# Minibinder mutations against the GDSL esterase/lipase At4g01130

The target is At4g01130, a GDSL esterase/lipase from Pentapetalae, a group of flowering plants.

Target sequence, possibly a single domain: MASDINRRRSFSLLVLIIVMLYGHKGDSKCDFEAIFNFGDSNSDTGGFWAAFPAQSGPWGMTYFKKPAGRASDGRLIIDFLAKSLGMPFLSPYLQSIGSDFRHGANFATLASTVLLPNTSLFVSGISPFSLAIQLNQMKQFKVNVDESHSLDRPGLKILPSKIVFGKSLYTFYIGQNDFTSNLASIGVERVKLYLPQVIGQIAGTIKEIYGIGGRTFLVLNLAPVGCYPAILTGYTHTDADLDKYGCLIPVNKAVKYYNTLLNKTLSQTRTELKNATVIYLDTHKILLDLFQHPKSYGMKHGIKACCGYGGRPYNFNQKLFCGNTKVIGNFSTTAKACHDPHNYVSWDGIHATEAANHHISMAILDGSISYPPFILNNLCSP

The site consists mostly of loops, with some helix and strand, and mixes aromatic side chains with polar groups. The binder has 63 residues, forming three helices and a short C-terminal tail.

Starting binder sequence: SMTLEEMIERFARLFIGDEKVRKELLSFLRKAVDETDPGLSDDEKLRAAFEALIELFFENGLF

Predicted starting complex, target first:
């Protein structure tokens, strides 16, 4: 009797372990059927360049080996997330030819802000497709899906089913341009005054997407922009303003203020939205560590741009951006890419390399920077 | 075929915001085109104007 009971318990435990192991590997179903991404250049997969003249080299030189509509040498965080979930790279909403929206859409575009531009192009920064416009694109996408289903049209193979919106991941990586726009001209203390409004609109957008069926939201926080070659070059400072790693103390202090307020606001939003998951992703933590300790990641350069010109020690010049050619002192000069982008955290002094994006994505996927704790299910098979 | 002016106007319409911003964008793009080598093709002129716009965005902290 006791031996038989112990054999049954041992067999049951073994079966449970086997089911858990094989269930995770053999499961053809996905917790998420699609991704809808909102953002700026840090997650733009081609939307800006679908609306504007085509991107040129050296952009995309590593993974894609050609321009691929990404503000990097290769893949972005969103590319790694899509692949880990068994999805193709996310198609930009603004690109009609060659796009497949069965697994979601990417509304992110280079230079996008949360807030609508309301002043001069040359003073407040303009946003080609601010968050409100991206939200309207998402709403129009849902209308189009609902209409295609009600029309019973054969051959509408590039749109998802109408039940997808409750089974989708909604990702937000935006607000950096609201922070950085005019930072050099108005100073960080003036920037801080409007950051609550930026954060409030992100939370408001989440609530609107909840109203149309969204249930799972990931929000990446603000990067340590005080470590950016572009900000270090453009923001007036003295050596006393730099920390021991060479990052701008007053700028990164304001970034921490933003991130503290963002997390608090998302916590409030989480309590307000019944049956929703709202996750704060501390991607700032990983990117800061990359800038401060690049050798811990097998890299050589934290704050120096791979693709740029001049501006020692940063390889960044406000008048000659990555891949551009200008006449300087009667000489034609091109801002060239380095030969080894995998050794750099910064691609162009503004955007992360593929190598840096990969490390950040691994931290997202293992759940180590999610608040509350959250692990993405990475097994999807059609 | 679309003219250079038509391309610039369509480009500016993607900025759905304030009409003042749209007018400023049109003025900027026309000036950037006018400052190119007159011997360039319309596509080369548009690309040069676009590159100037991206530089303007980055100078103003829009990334």
């Amino acid at each position: 009797m006791a031996s038989d009971i112990n054999r049954r318990r041992s067999f049951s435990l073994l079966v449970l372990i086997i089911v858990m192991l094989y269930g995770h590997k053999g499961d053809s179903k996905c917790d998420f059927e699609a991704i809808f991404n909102f953002g700026d250049s840090n997650s733009d997969t081609g939307g800006f360049w679908a609306a504007f003249p085509a991107q040129s080299g050296p952009w995309g030189m590593t993974y894609f080996k050609k321009p691929a509509g990404r503000a990097s040498d290769g893949r972005l965080i969103i590319d790694f997330l899509a692949k880990s979930l068994g999805m193709p790279f996310l198609s930009p909403y603004l690109q009609s030819i060659g796009s497949d929206f069965r697994h979601g859409a990417n509304f992110a575009t280079l230079a996008s802000t949360v807030l609508l531009p309301n002043t001069s192009l040359f003073v407040s920064g303009i946003s080609p497709f601010s968050l409100a416009i991206q939200l309207n694109q998402m709403k129009q996408f849902k209308v189009n899906v609902d209409e295609s289903h009600s029309l019973d049209r054969p051959g509408l193979k590039i749109l998802p089913s109408k039940i997808v919106f409750g089974k989708s991941l909604y990702t937000f990586y935006i607000g950096q341009n609201d922070f950085t726009s005019n930072l050099a001209s108005i100073g960080v203390e003036r920037v801080k005054l409007y950051l609550p409004q930026v954060i409030g609109q992100i939370a408001g957008t989440i609530k609107e997407i909840y109203g149309i069926g969204g249930r799972t939201f990931l929000v990446l926080n603000l990067a340590p922009v005080g470590c950016y070659p572009a900000i270090l070059t453009g923001y007036t400072h003295t050596d006393a303003d730099l920390d021991k790693y060479g990052c701008l103390i007053p700028v990164n202090k304001a970034v921490k203020y933003y991130n503290t307020l963002l997390n608090k606001t998302l916590s409030q939003t989480r309590t307000e939205l019944k049956n929703a998951t709202v996750i704060y992703l501390d991607t700032h933590k990983i990117l800061l560590d990359l800038f401060q300790h690049p050798k811990s990641y097998g890299m050589k350069h934290g704050i120096k741009a791979c693709c740029g010109y001049g501006g020692r020690p940063y390889n960044f010049n406000q008048k000659l951006f990555c891949g551009n050619t200008k006449v300087i002192g009667n000489f034609s000069t091109t801002a060239k890419a380095c030969h080894d982008p995998h050794n750099y955290v910064s691609w162009d002094g503004i955007h992360a390399t593929e190598a840096a994006n990969h490390h950040i994505s691994m931290a997202i996927l293992d759940g180590s920077i999610s608040y509350p704790p959250f692990i993405l299910n990475n097994l999807c098979s059609p | 075929s679309m003219t250079l002016e038509e391309m610039i106007e369509r480009f500016a319409r993607l900025f759905i915001g304030d009409e003042k911003v749209r007018k400023e964008l049109l003025s900027f793009l026309r000036k950037a085109v006018d400052e190119t080598d007159p011997g360039l093709s319309d596509d080369e002129k548009l690309r040069a104007a676009f590159e100037a716009l991206i530089e303007l965005f980055f100078e103003n902290g829009l990334f």

All structures and binding effects here are computed and would need confirming by experiment. Each mutant is made from, and compared with, the best design so far, called the incumbent.

## The face around target F52 and P53

M7→R in the binder, compared with the starting design, produces tighter predicted binding. On helix 1, M7 has no consistent partner, while arginine just grazes target F52 and P53. A charged side chain may suit this rim better than methionine. However, binder F15 and L62 lose some packing, so the contacts do not readily explain the gain. R7 is carried forward.

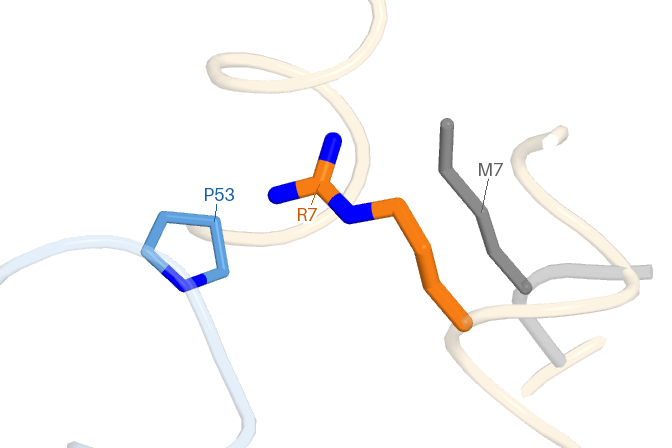
M7→R beside target P53, with the old side chain in gray, the new one in orange and the target in blue. In every panel, a dashed line is a polar contact in that particular model; only those that persist from model to model count as bonds in the text.

Owing to F50→A, the modelled complex strengthens greatly. The phenylalanine on helix 3 lies against target F48, F52 and P53, whereas alanine sits against W49 and F52. Elsewhere, binder D43 meets target P53, binder I54 reaches target L110, and binder E24 gains a hydrogen bond to target S120. This patch is already rich in bulky rings, and a methyl group probably lets the helix settle against it more comfortably. This mutant becomes the incumbent.

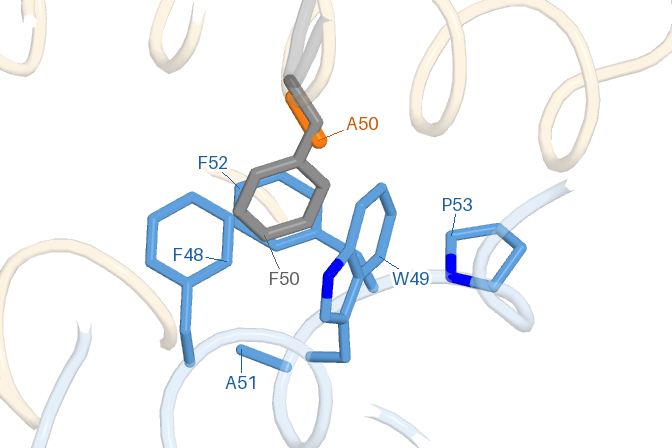
F50→A among target F48, W49, A51, F52 and P53.

With R7→Y/F11→L/L62→Y, the predicted complex seems more loosely bound. Position 7 stays peripheral, brushing target A51 instead of P53. Also on helix 1, L11 keeps the phenylalanine's contacts with target A51 and F52 but loses F48. In the tail, Y62 retains target G125, S127 and S181, adds A111, T113 and I126, and hydrogen-bonds to the I126 backbone. Lost aromatic packing at position 11 may outweigh these additions, though no mutation is isolated. All three are dropped.

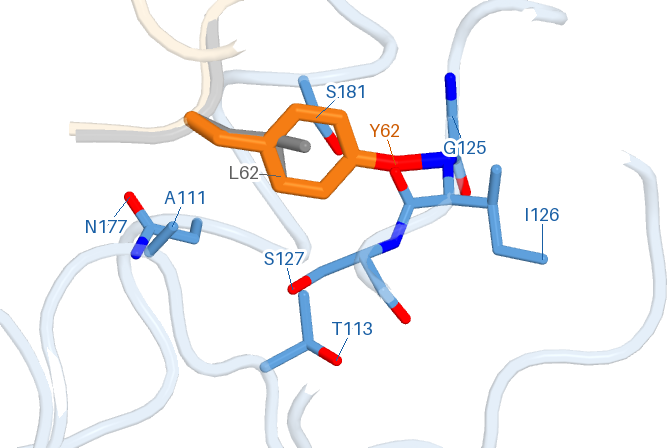
L62→Y with target A111, T113, G125, I126, S127 and S181.

## Helices 2 and 3 and their aromatic partners

For the F28→S mutant, the predicted verdict is a severely impaired binder. In the incumbent, F28 on helix 2 rests against target F122. Serine is too small and polar to replace that pairing of rings, which plausibly accounts for the loss. The mutant cannot be placed reliably on the target, so its own contacts are unknown. F28 stays.

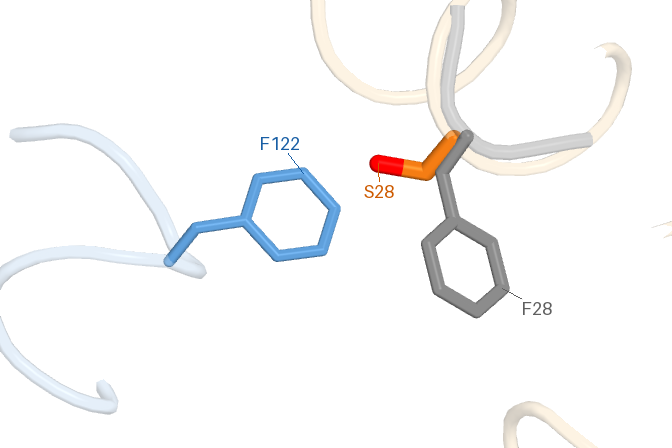
F28→S near target F122, overlaid on the incumbent's pose.

Carrying E24→T/L53→G, the binder is expected to attach far less firmly. E24 on helix 2 hydrogen-bonds to target S120 and leans on F122, while L53 on helix 3 covers target F48. Threonine has less reach than glutamate, and glycine both removes a hydrophobic side chain and tends to destabilize helices. Either could be responsible, and no dependable bound structure emerges to separate them. Neither is kept.

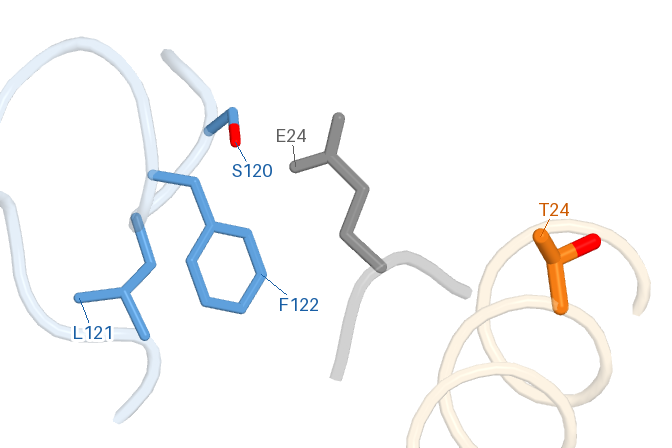
E24→T superimposed on the incumbent's pose, with target S120, L121 and F122.

L29→N, compared with the incumbent, produces much looser computed binding. L29 on helix 2 only skims target F52, and the mutant's placement is uncertain, so interface contacts explain little. The leucine may support the binder's own helical packing, a job for which polar asparagine is poorly suited. L29 is retained.

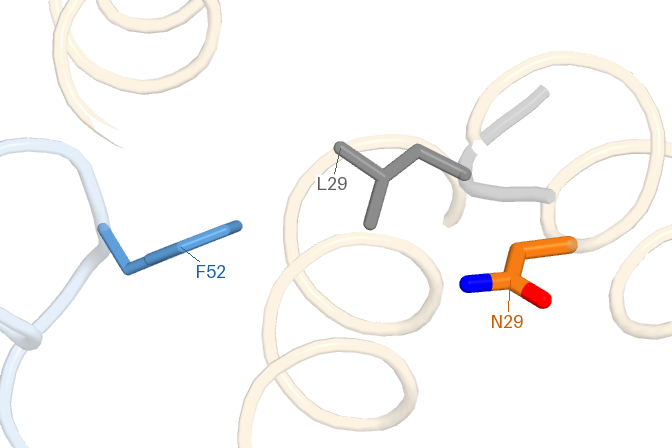
L29→N near target F52, laid onto the incumbent's pose.

Owing to D43→Y/L56→A, the complex is predicted to weaken sharply. Both positions lie on helix 3, with D43 against target P53 and L56 against target F122. Alanine would remove much of the hydrophobic cover that position 56 gives that ring, and tyrosine might crowd the proline. With no trustworthy arrangement for the mutant, the loss cannot be assigned to either. The incumbent stands.

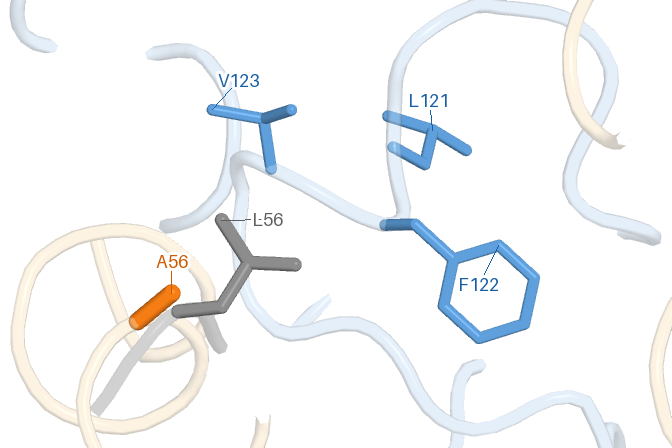
L56→A beside target L121, F122 and V123.

With L29→K/F58→K, the modelled complex seems far more loosely bound. Binder L29 has only its glancing contact with target F52, but F58, near the end of helix 3, nestles against target F321, I350 and H351. Both mutations put a charge in place of a hydrophobic group, which is costly wherever water is excluded. The mutant's binding geometry is unresolved, and since position 29 is already known to be sensitive, K58 cannot be singled out. Both are discarded.

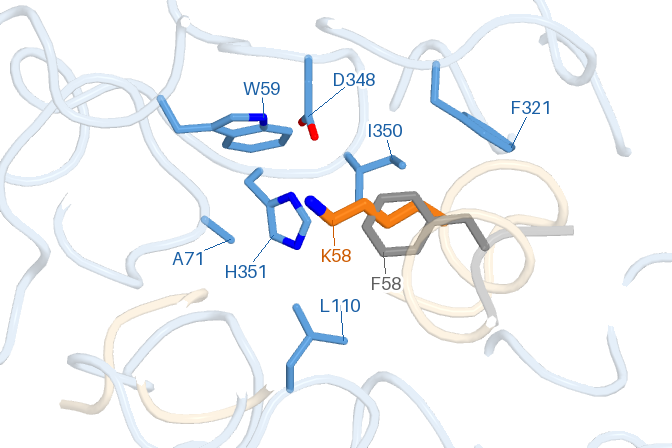
F58→K on the incumbent's pose, with target residues including F321, D348, I350 and H351.

## Around target F129 and I133

For the L14→N/F15→R mutant, the computed verdict is an improved binder. At the end of helix 1, L14 touches target L94, and F15 touches target L94, T109 and F129. Afterwards, the backbone of N14 hydrogen-bonds to target Q137. R15 still lies against target L94 and F129 and adds a hydrogen bond to the G47 backbone, while binder V21 picks up target P117. Arginine seems to suit this spot because its long stem can pack while its tip donates hydrogen bonds, although the gain belongs to the pair. Both enter the incumbent.

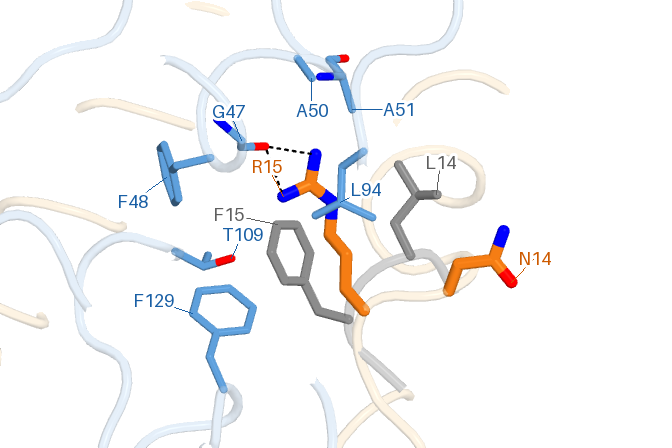
L14→N/F15→R with target residues including G47, L94, T109 and F129.

Carrying G17→Y, the binder is predicted to attach with about equal firmness. G17, in the loop after helix 1, lies just within reach of target I133. Tyrosine spreads across target L116, I133 and N136, but the hydrogen bond from binder N14 to target Q137 disappears. The added packing may be offset by that loss or by giving up glycine's backbone freedom. The incumbent keeps G17.

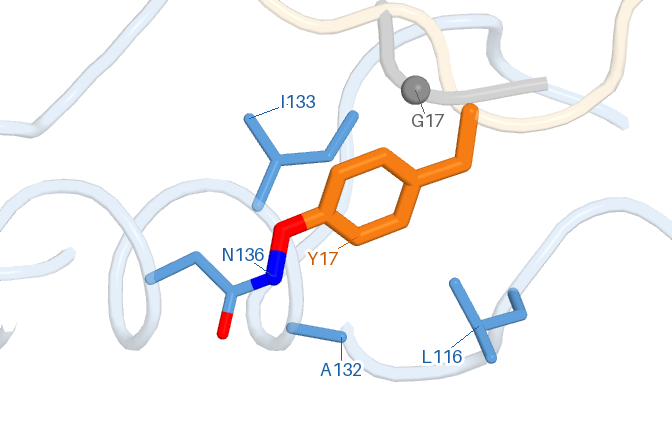
G17→Y beside target L116, A132, I133 and N136.

I16→V/D43→E/F57→L, set against the incumbent, produces tighter predicted binding. Loop residue V16 preserves the contacts with target P128 and F129, and E43 stays on target P53. On helix 3, F57 touches target L110, A111, P128 and F129, of which leucine retains only A111. Meanwhile, binder R7 gains a hydrogen bond to the target A51 backbone, and binder N14 and L46 meet target L94 and F52, respectively. Binder E24 loses its packing with target L121, as does binder F63 with target I231. Two smaller side chains beside the same target loop may let the binder reseat, but their individual effects are unknown. All three mutations are carried forward.

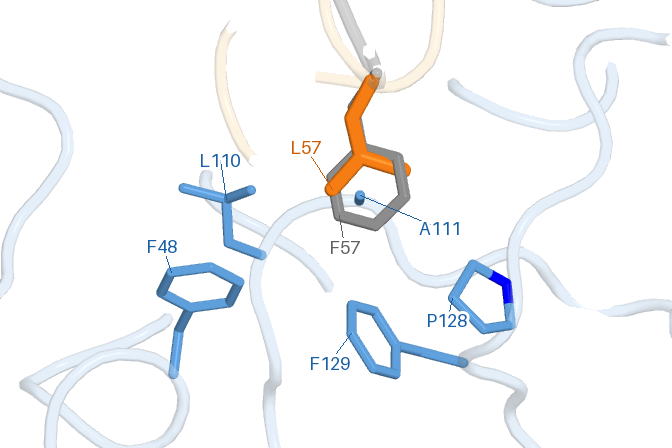
F57→L among target F48, L110, A111, P128 and F129.

## Helix 3 and the tail near target F321

With E59→R, the modelled complex holds together about as well as before. Both side chains lie against target F321 from the end of helix 3, suggesting that their aliphatic stems serve similarly. Arginine brings a positive charge close to target K326, and binder N14 loses contact with target L94, yet there is no clear net penalty. E59 remains.

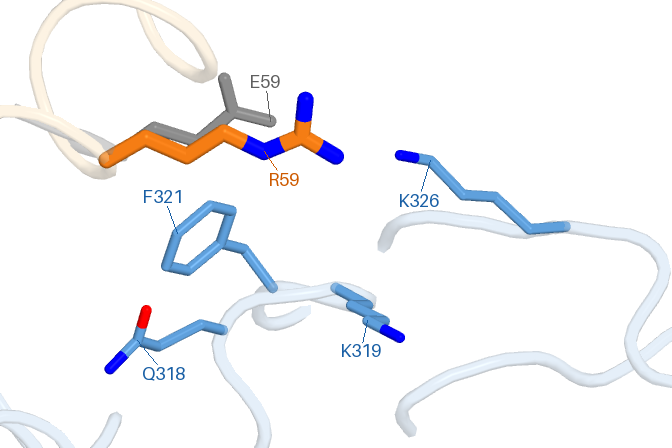
E59→R near target Q318, K319, F321 and K326.

With E43→D/F58→R/L62→N, the computed complex seems much more loosely bound. Position 43, beside target P53, returns to an aspartate that earlier incumbents tolerate. The other mutations are more drastic: a charge replaces the ring facing target F321, I350 and H351, and a polar amide replaces the leucine lying on target I126, S127 and S181. Lost hydrophobic packing is the likeliest cause, but the mutant has no reliable bound model in which to check this. None is adopted.

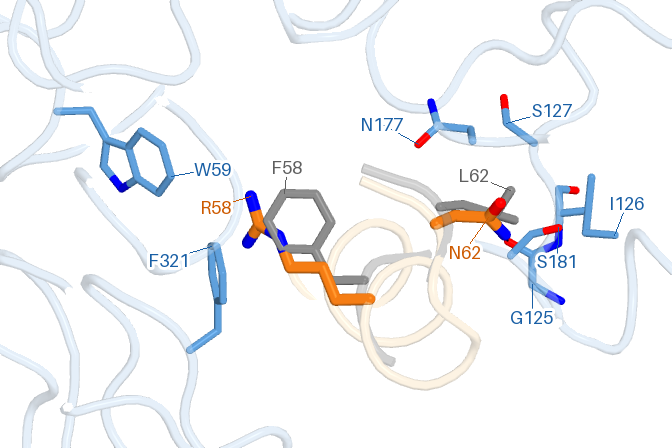
F58→R/L62→N with target residues including I126, S127, S181 and F321.

## The whole interface

The best design carries M7→R/L14→N/F15→R/I16→V/D43→E/F50→A/F57→L and is predicted to bind far more tightly than the start.

Final binder sequence: SMTLEERIERFARNRVGDEKVRKELLSFLRKAVDETDPGLSDEEKLRAAAEALIELLFENGLF

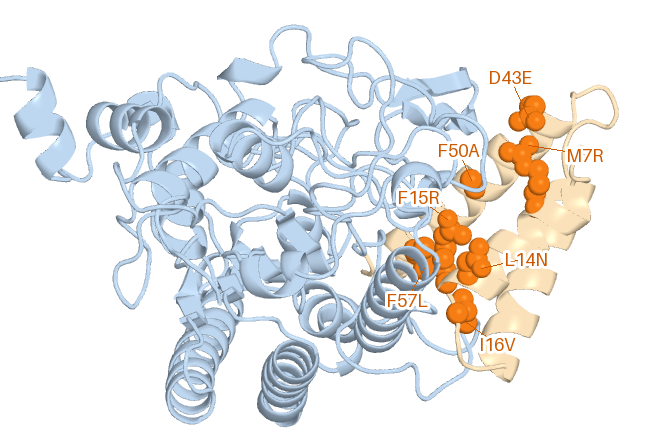
The final complex, with the target in pale blue, the binder in pale orange and side chains that differ from the start as orange spheres.

The predictions favor hydrophobic partners for the target's aromatic residues: binder F28 and L56 against target F122, binder F11 and L53 against target F48, and binder F58 against target F321 and H351. Of these, only F28 is tested alone. Bigger is not always better, however. Alanine is strongly preferred to phenylalanine at binder position 50, leucine suffices at 57 alongside its companion mutations, and tyrosine at 17 brings no clear gain.

Polar contacts complete the modelled interface. Binder R7, R15 and R47 hydrogen-bond to target backbone, binder E24 bonds to target S120, and binder E55 forms a salt bridge with target K326. In the tail, L62 supplies packing while the backbone bonds to target S41, N177, T180 and S181.

Overall, the predictions favor keeping position 50 small, retaining long polar side chains at 7, 15 and 24, and preserving L29 despite its slight contact. They argue against small polar replacements at 28 and 29 and, on the weaker evidence of combined mutations, against charge at 58, trimming 53 or 56, and replacing L62 with tyrosine or asparagine.